# Side-chain replacements in a minibinder against a Mab-21-like protein

Target, a Mab-21-like HhH/H2TH-like domain-containing protein from Protostomia (possibly a single domain): MSFTEAEDRLLQNRTRCKCLSILKTLRDRNFDSIPITNYVLKSLVLYECEKHPNEHEWSDEQTLGDRLNGILLQLISCLQCRKCPHYFLPNVDLFKGKSIQTLDYAAKQCWQLTREMLINSHCLDGL

Starting minibinder, 65 residues: SRKERLVAQLKQLIEEAKKYPNLGDIAKYALIVAKSVLEENDPSTYGIAEQAIDILKKELKKAAQ

Predicted structure:
Amino acid sequence: MSFTEAEDRLLQNRTRCKCLSILKTLRDRNFDSIPITNYVLKSLVLYECEKHPNEHEWSDEQTLGDRLNGILLQLISCLQCRKCPHYFLPNVDLFKGKSIQTLDYAAKQCWQLTREMLINSHCLDGL
Amino acid sequence: SRKERLVAQLKQLIEEAKKYPNLGDIAKYALIVAKSVLEENDPSTYGIAEQAIDILKKELKKAAQ
């Protein structure tokens, strides 16, 4: 329930830490990183953890891929809606101050990546 | 600089918060978030700290009444 407690949950789960690391790499390779900060990615992983609380939902490459896809779709939704609530402080908008142009461009880049992941089963190889 | 202003505001609010040992979780989270953001030296995230500082101010005003 505290910020420290959620950090402990993330640190105790190597698969979820791997998920966050992959998301950072995907951002750095494919997206305009200005609106998609580490705070955005951390909050989206935490929201996904609430949806999928069991370790088996993360633990192999196929299920991890499903979690990554779900997080990317949620990221696109937040970018299109212009709002990304902080997990611990939902009244804090992680996109505040970002222009509509910046958010729309990032959404387009995220969408292109999710399409490529559906077409190419090797898109995430080496991650 | 923007960071210096935000850090000064946060330091003042931390000292004020000591007057209220029973502050709720919202104020504690806001303090932690603002501090974490400002320690990272990334100006693109300072809007997060500004929002958290505003929340902390509101919670301290509630505690003072």

The binder initially presents helix 2, helix 3 and their connecting loop to the target. The site comprises target Tyr39, in a helix, and a stretch of target loop that includes Phe88, Leu89, Val92, Asp93, Leu94, Lys96 and Lys98.

All structures and binding outcomes here come from computation, and none has been measured. Each variant is built on and compared with the reference, the best design up to that point. Replacements always refer to binder residues.

## 1. Val7Ile + Ile26Leu + Thr45Asp

Val7 in helix 1 has no persistent target contact, Ile26 in helix 2 grazes target Leu89, and loop residue Thr45 rests against target Tyr39. The variant is predicted to bind worse and is dropped. Its contacts are unchanged. A charge beside the aromatic ring may be costly, but Asp45 is not tested alone.

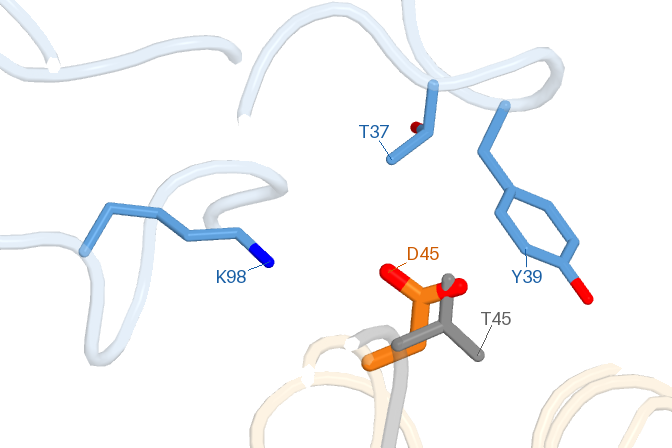
Thr45Asp with target Thr37, Tyr39 and Lys98; the old side chain is gray, the new one orange and the target's residues blue. Here and below, any dashes link polar atoms that lie close in one sampled model; some don't hold up in repeat predictions, and the text doesn't count them.

## 2. Glu40Phe

Glu40 in helix 2 hydrogen-bonds to target Tyr39. The variant is far inferior by the score, and the complex cannot be placed reliably. Phenylalanine adds bulk and removes the hydrogen-bonding group, either of which could be responsible.

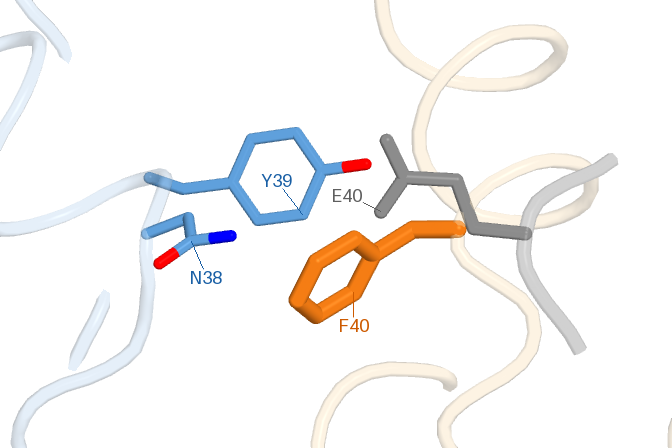
Glu40Phe overlaid on the reference pose, with target Asn38 and Tyr39.

## 3. Tyr29Ile + Thr45Tyr + Gln51Tyr

Tyr29 in helix 2 lies against target Phe88 and Leu89, and Thr45 against target Tyr39. Gln51 in helix 3 contacts target Val92 and Lys96 and hydrogen-bonds to the Asp93 backbone. This combination underperforms badly in silico, leaving the binding mode uncertain. With interface side chains reshaped across the site, the loss cannot be assigned to any one.

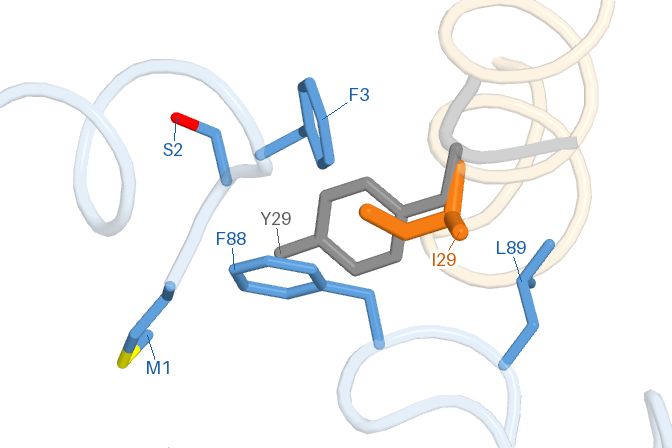
Tyr29Ile overlaid on the reference pose, with target Met1, Ser2, Phe3, Phe88 and Leu89.

## 4. Val33Thr + Ser36Leu + Gln51Leu

In helix 2, Val33 meets target Leu89 and Ser36 brushes target Tyr39, while Gln51 bonds to the target's Asp93 backbone. The result is a much poorer predicted binder with no dependable docking. Leu51 cannot make the side-chain hydrogen bond, and Thr33 puts a hydroxyl into a nonpolar contact; both are plausible costs.

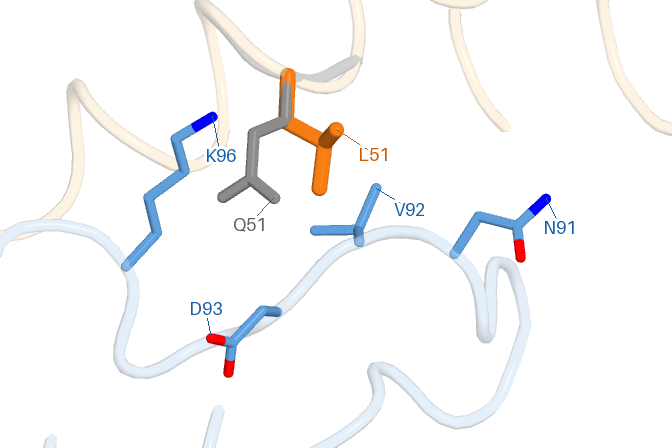
Gln51Leu overlaid on the reference pose, with target Asn91, Val92, Asp93 and Lys96.

## 5. Ile26Val + Ile48Met + Gln51Glu

Ile26 is at the fringe of target Leu89. Ile48 in helix 3 packs against target Tyr39 and Leu94, and Gln51 reaches the target's Asp93 backbone. The set is computed to be strongly unfavorable, and no convincing complex emerges. Glutamate lacks glutamine's hydrogen-bond donor and brings negative charge near Asp93, though the other replacements may contribute.

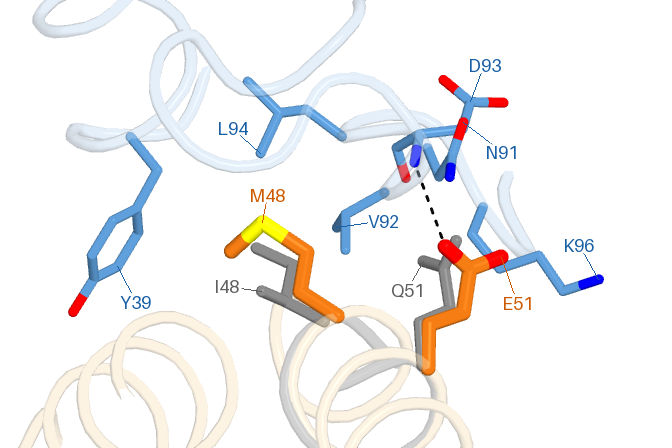
Gln51Glu and Ile48Met with target Tyr39, Asn91, Val92, Asp93, Leu94 and Lys96.

## 6. Tyr29Asn + Gly47Ser + Lys58Glu

Tyr29 covers target Phe88 and Leu89, whereas Gly47 and Lys58 in helix 3 make no lasting target contact. The variant is inferior by the score, so the starting design remains the reference.

Asn29 retains both neighbors and hydrogen-bonds to the target's Phe88 backbone. Ser47 bonds to the target's Lys96 backbone, and binder Ser36 gains packing and hydrogen bonds with target Tyr39. These gains do not explain the result, although they may fail to compensate for the lost aromatic surface.

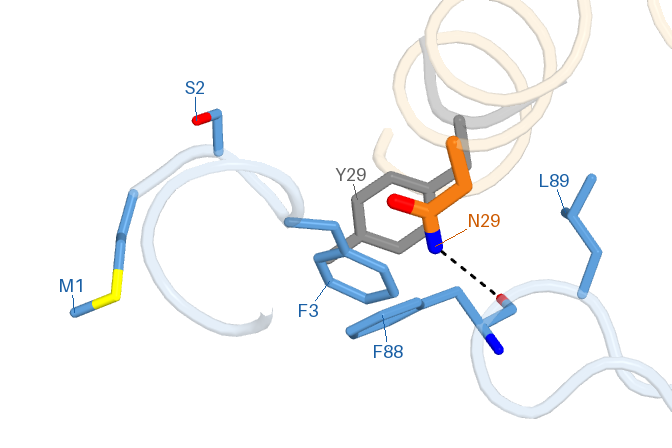
Tyr29Asn with target Met1, Ser2, Phe3, Phe88 and Leu89.

## 7. Glu4Ala + Ile32Glu + Tyr46Phe

Glu4 in helix 1, Ile32 in helix 2 and Tyr46 in helix 3 all lack consistent target contacts. The variant outperforms the reference in silico and takes its place, with all three replacements kept.

Glu32 packs against target Phe3 and hydrogen-bonds to Thr4, extending the interface to the target's N-terminal end. Binder Val33 also reaches Phe3, and Glu40 adds packing against target Tyr39. Ala4 and Phe46 stay out of the interface, making Glu32 the likeliest contributor.

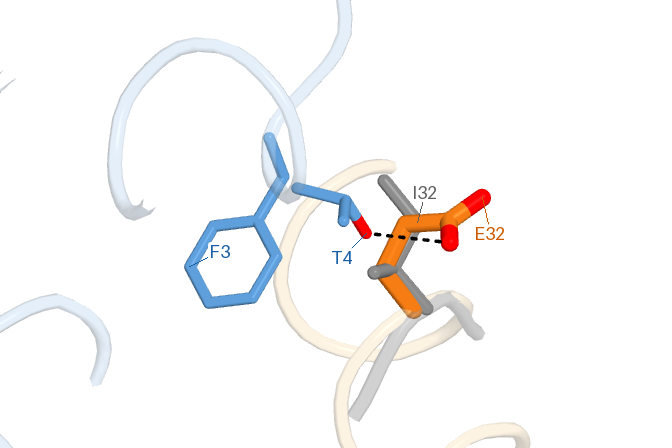
Ile32Glu with target Phe3 and Thr4.

## 8. Glu32Ile

This reversion acts only on the glutamate touching target Phe3 and Thr4. It is predicted to bind worse, and Glu32 stays.

Ile32 still contacts Phe3 but loses the Thr4 hydrogen bond. Binder Val33 loses contact with target His86, while Thr45 gains target Thr37. The comparison isolates a benefit from Glu32, probably because its carboxylate can accept a hydrogen bond while its methylenes pack against the ring.

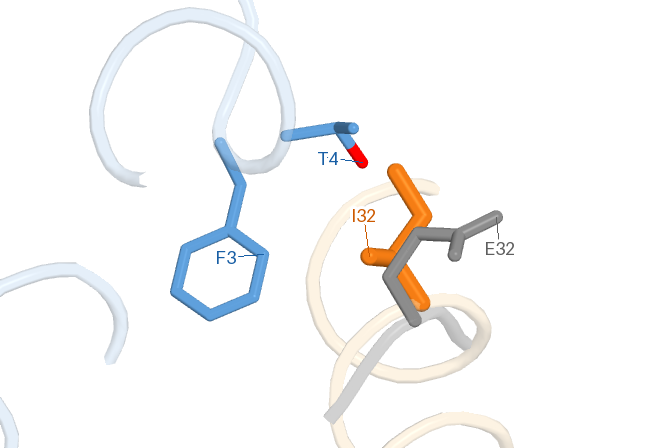
Glu32Ile with target Phe3 and Thr4.

## 9. Glu32Pro

The same contacts with target Phe3 and Thr4 are at stake. Proline is computed to be highly unfavorable, and the binder finds no well-defined position. Beyond removing the carboxylate, it probably distorts helix 2, which would explain a larger loss than with isoleucine.

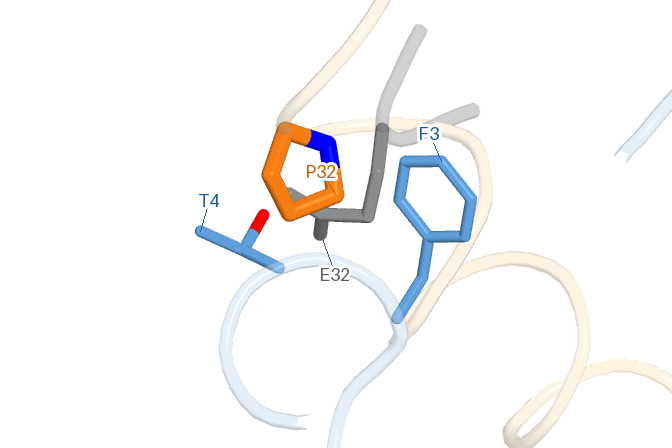
Glu32Pro overlaid on the reference pose, with target Phe3 and Thr4.

## 10. Tyr29Phe + Thr45Val + Ile55Met

Tyr29 now contacts target Phe3 as well as Phe88 and Leu89. Thr45 sits on target Tyr39, and Ile55 in helix 3 skims target Asn91 and Val92. Predicted binding is far worse, with no trustworthy arrangement of the chains. Two hydroxyls are removed, but neither has an identified hydrogen bond to the target, so the contacts leave this loss unexplained.

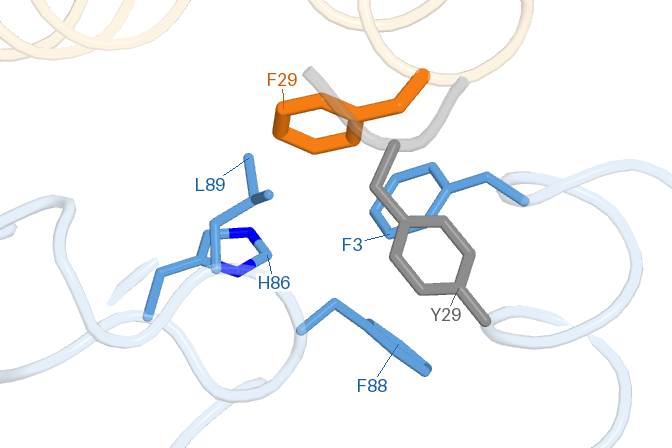
Tyr29Phe overlaid on the reference pose, with target Phe3, His86, Phe88 and Leu89.

## 11. Val37Leu

Val37 in helix 2 packs against target Tyr39. One extra carbon and a shifted branch give a much poorer predicted binder whose placement is unresolved. The space beside the tyrosine may be too tight for leucine.

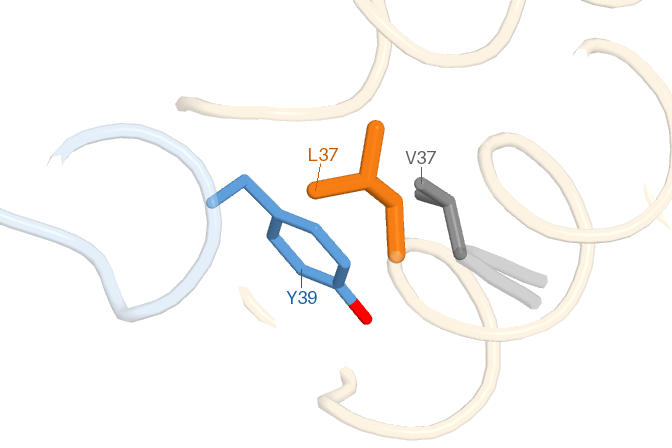
Val37Leu with target Tyr39.

## 12. Ile26Val + Tyr29Phe + Ala30Leu

Ile26 and Ala30 in helix 2 lightly touch target Leu89, while Tyr29 engages target Phe3, Phe88 and Leu89. The variant falls far below the reference by the score and yields no credible complex. Leu30 might crowd Leu89, but Val26 and Phe29 each also occur in an earlier unfavorable set, so the cause remains open.

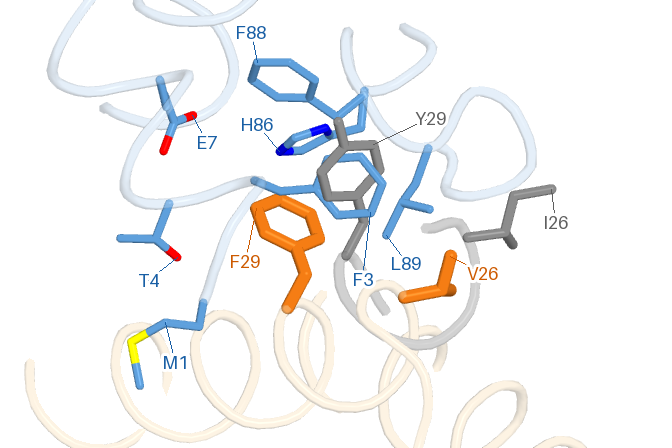
Tyr29Phe and Ile26Val with target Met1, Phe3, Thr4, Glu7, His86, Phe88 and Leu89.

## 13. Val37Tyr

An aromatic side chain replaces the valine lying against target Tyr39. It underperforms by a wide margin in silico, and Val37 is retained. Tyr37 contacts target Tyr39 and His86 and hydrogen-bonds to the latter, yet this does not rescue it. Together with Leu37, it suggests that extra bulk here disturbs the surrounding fit.

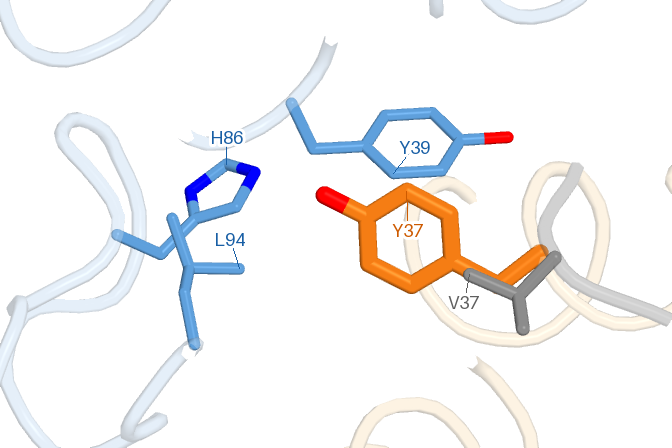
Val37Tyr with target Tyr39, His86 and Leu94.

## 14. Leu31Ile

Leu31 in helix 2 has no regular contact with the target. The variant is superior by the score and becomes the reference. Ile31 is also outside the interface, so contacts offer no explanation; a change in the binder's own packing is one possibility.

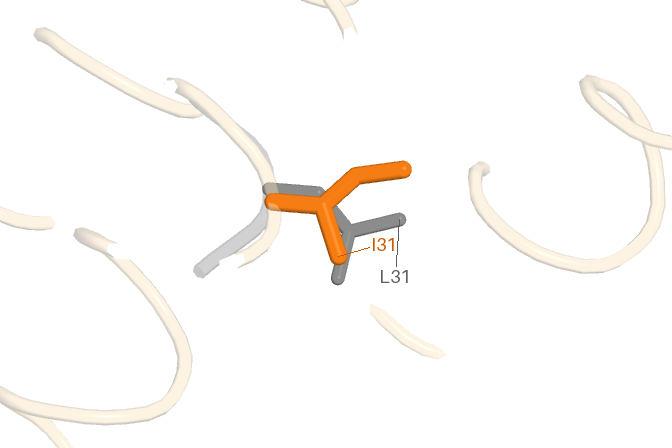
Leu31Ile, with no target residue close enough to be drawn.

## 15. Glu40Asn

Glu40 both packs against and hydrogen-bonds to target Tyr39. With asparagine, the design is predicted to bind far worse and has no reliable orientation on the target. Since phenylalanine also fares poorly, the position seems to need glutamate's reach or charge, and polarity alone is insufficient.

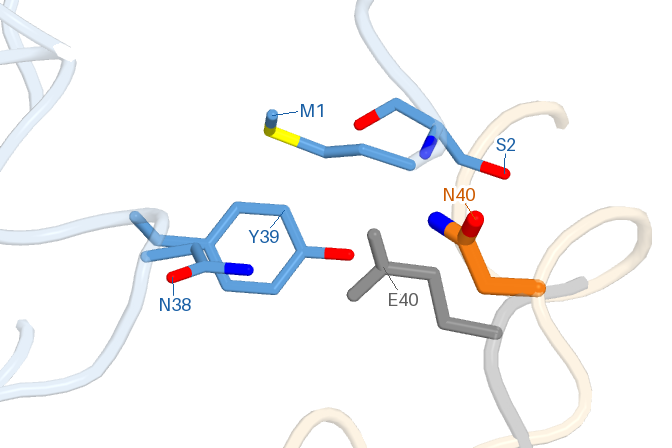
Glu40Asn overlaid on the reference pose, with target Met1, Ser2, Asn38 and Tyr39.

## 16. Ile26Glu + Val33Leu + Ser36Gln

Ile26 grazes target Leu89, Val33 packs against target His86 and Leu89, and Ser36 only brushes target Thr4 and Tyr39. The variant is a better predicted binder, and all three replacements pass into the new reference.

Leu33 contacts target Phe3, Tyr39, His86, Leu89 and Val92. Gln36 packs against target Phe3 and Tyr39, hydrogen-bonds to Glu7, and makes a backbone hydrogen bond with Tyr39, as binder Val37 now does too. Glu26 stays peripheral, near target Leu89 and Asn91. The longer side chains at 33 and 36 probably fill unused space, though neither is tested alone.

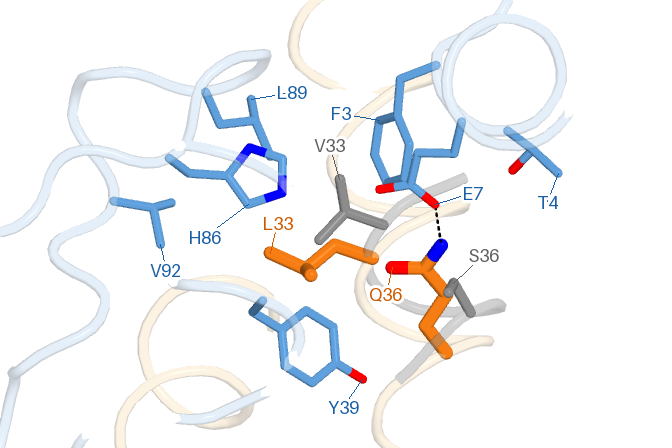
Val33Leu and Ser36Gln with target Phe3, Thr4, Glu7, Tyr39, His86, Leu89 and Val92.

## 17. Glu26Ala + Ala30Glu + Glu40Ile

Glu26 lightly touches target Leu89 and Asn91, Ala30 borders Leu89, and Glu40 packs and hydrogen-bonds at target Tyr39. The combination is computed to be very unfavorable, with no dependable binding mode, and is discarded. Losing Glu40 could suffice, given the single replacements there, and a charge at 30 beside Leu89 may add to the cost.

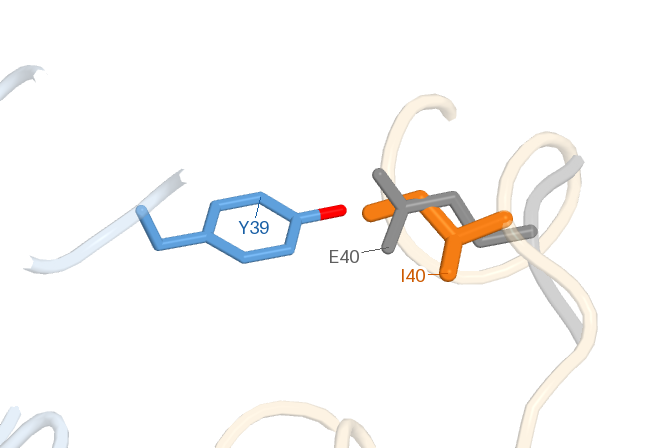
Glu40Ile overlaid on the reference pose, with target Tyr39.

## The resulting design

Variant 16 is the best overall, carrying Glu4Ala + Ile26Glu + Leu31Ile + Ile32Glu + Val33Leu + Ser36Gln + Tyr46Phe. It is predicted to bind far better than the starting design, and its interface is modelled with confidence.

Final sequence: SRKARLVAQLKQLIEEAKKYPNLGDEAKYAIELAKQVLEENDPSTFGIAEQAIDILKKELKKAAQ

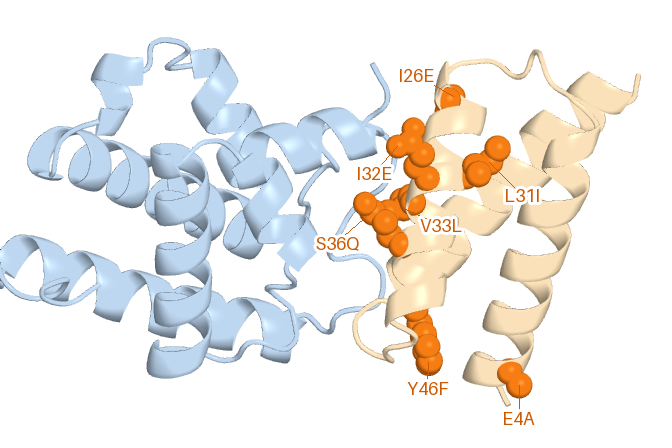
The final complex, with the target pale blue, the binder pale orange and side chains that differ from the start as orange spheres.

## What the target wants from a binder

The predictions favor a close fit around target Tyr39, with compact Val37 and the long carboxylate side chain of Glu40, both supported by single replacements. Binder Thr45 and Ile48 complete this packing.

At the target's N-terminal end, they favor Glu32, which packs against Ser2 and Phe3 and hydrogen-bonds to Thr4 and the nearby backbone. Aromatic Tyr29 and aliphatic Leu33 bridge target Phe3 and the Leu89 loop, while the amide of Gln36 reaches target Glu7. Further along that loop, binder Gln51 bonds to the Asp93 backbone, and Ser44 makes a backbone hydrogen bond with target Lys98. Evidence for positions 29, 33, 36, 45, 48 and 51 comes only from combined replacements, and Ser44 is untested.

The predictions argue against enlarging position 37, replacing Glu40, or putting isoleucine or especially proline at 32. Added hydrogen bonds do not guarantee better predicted binding, and a residue outside the interface, such as Ile31, can still improve it.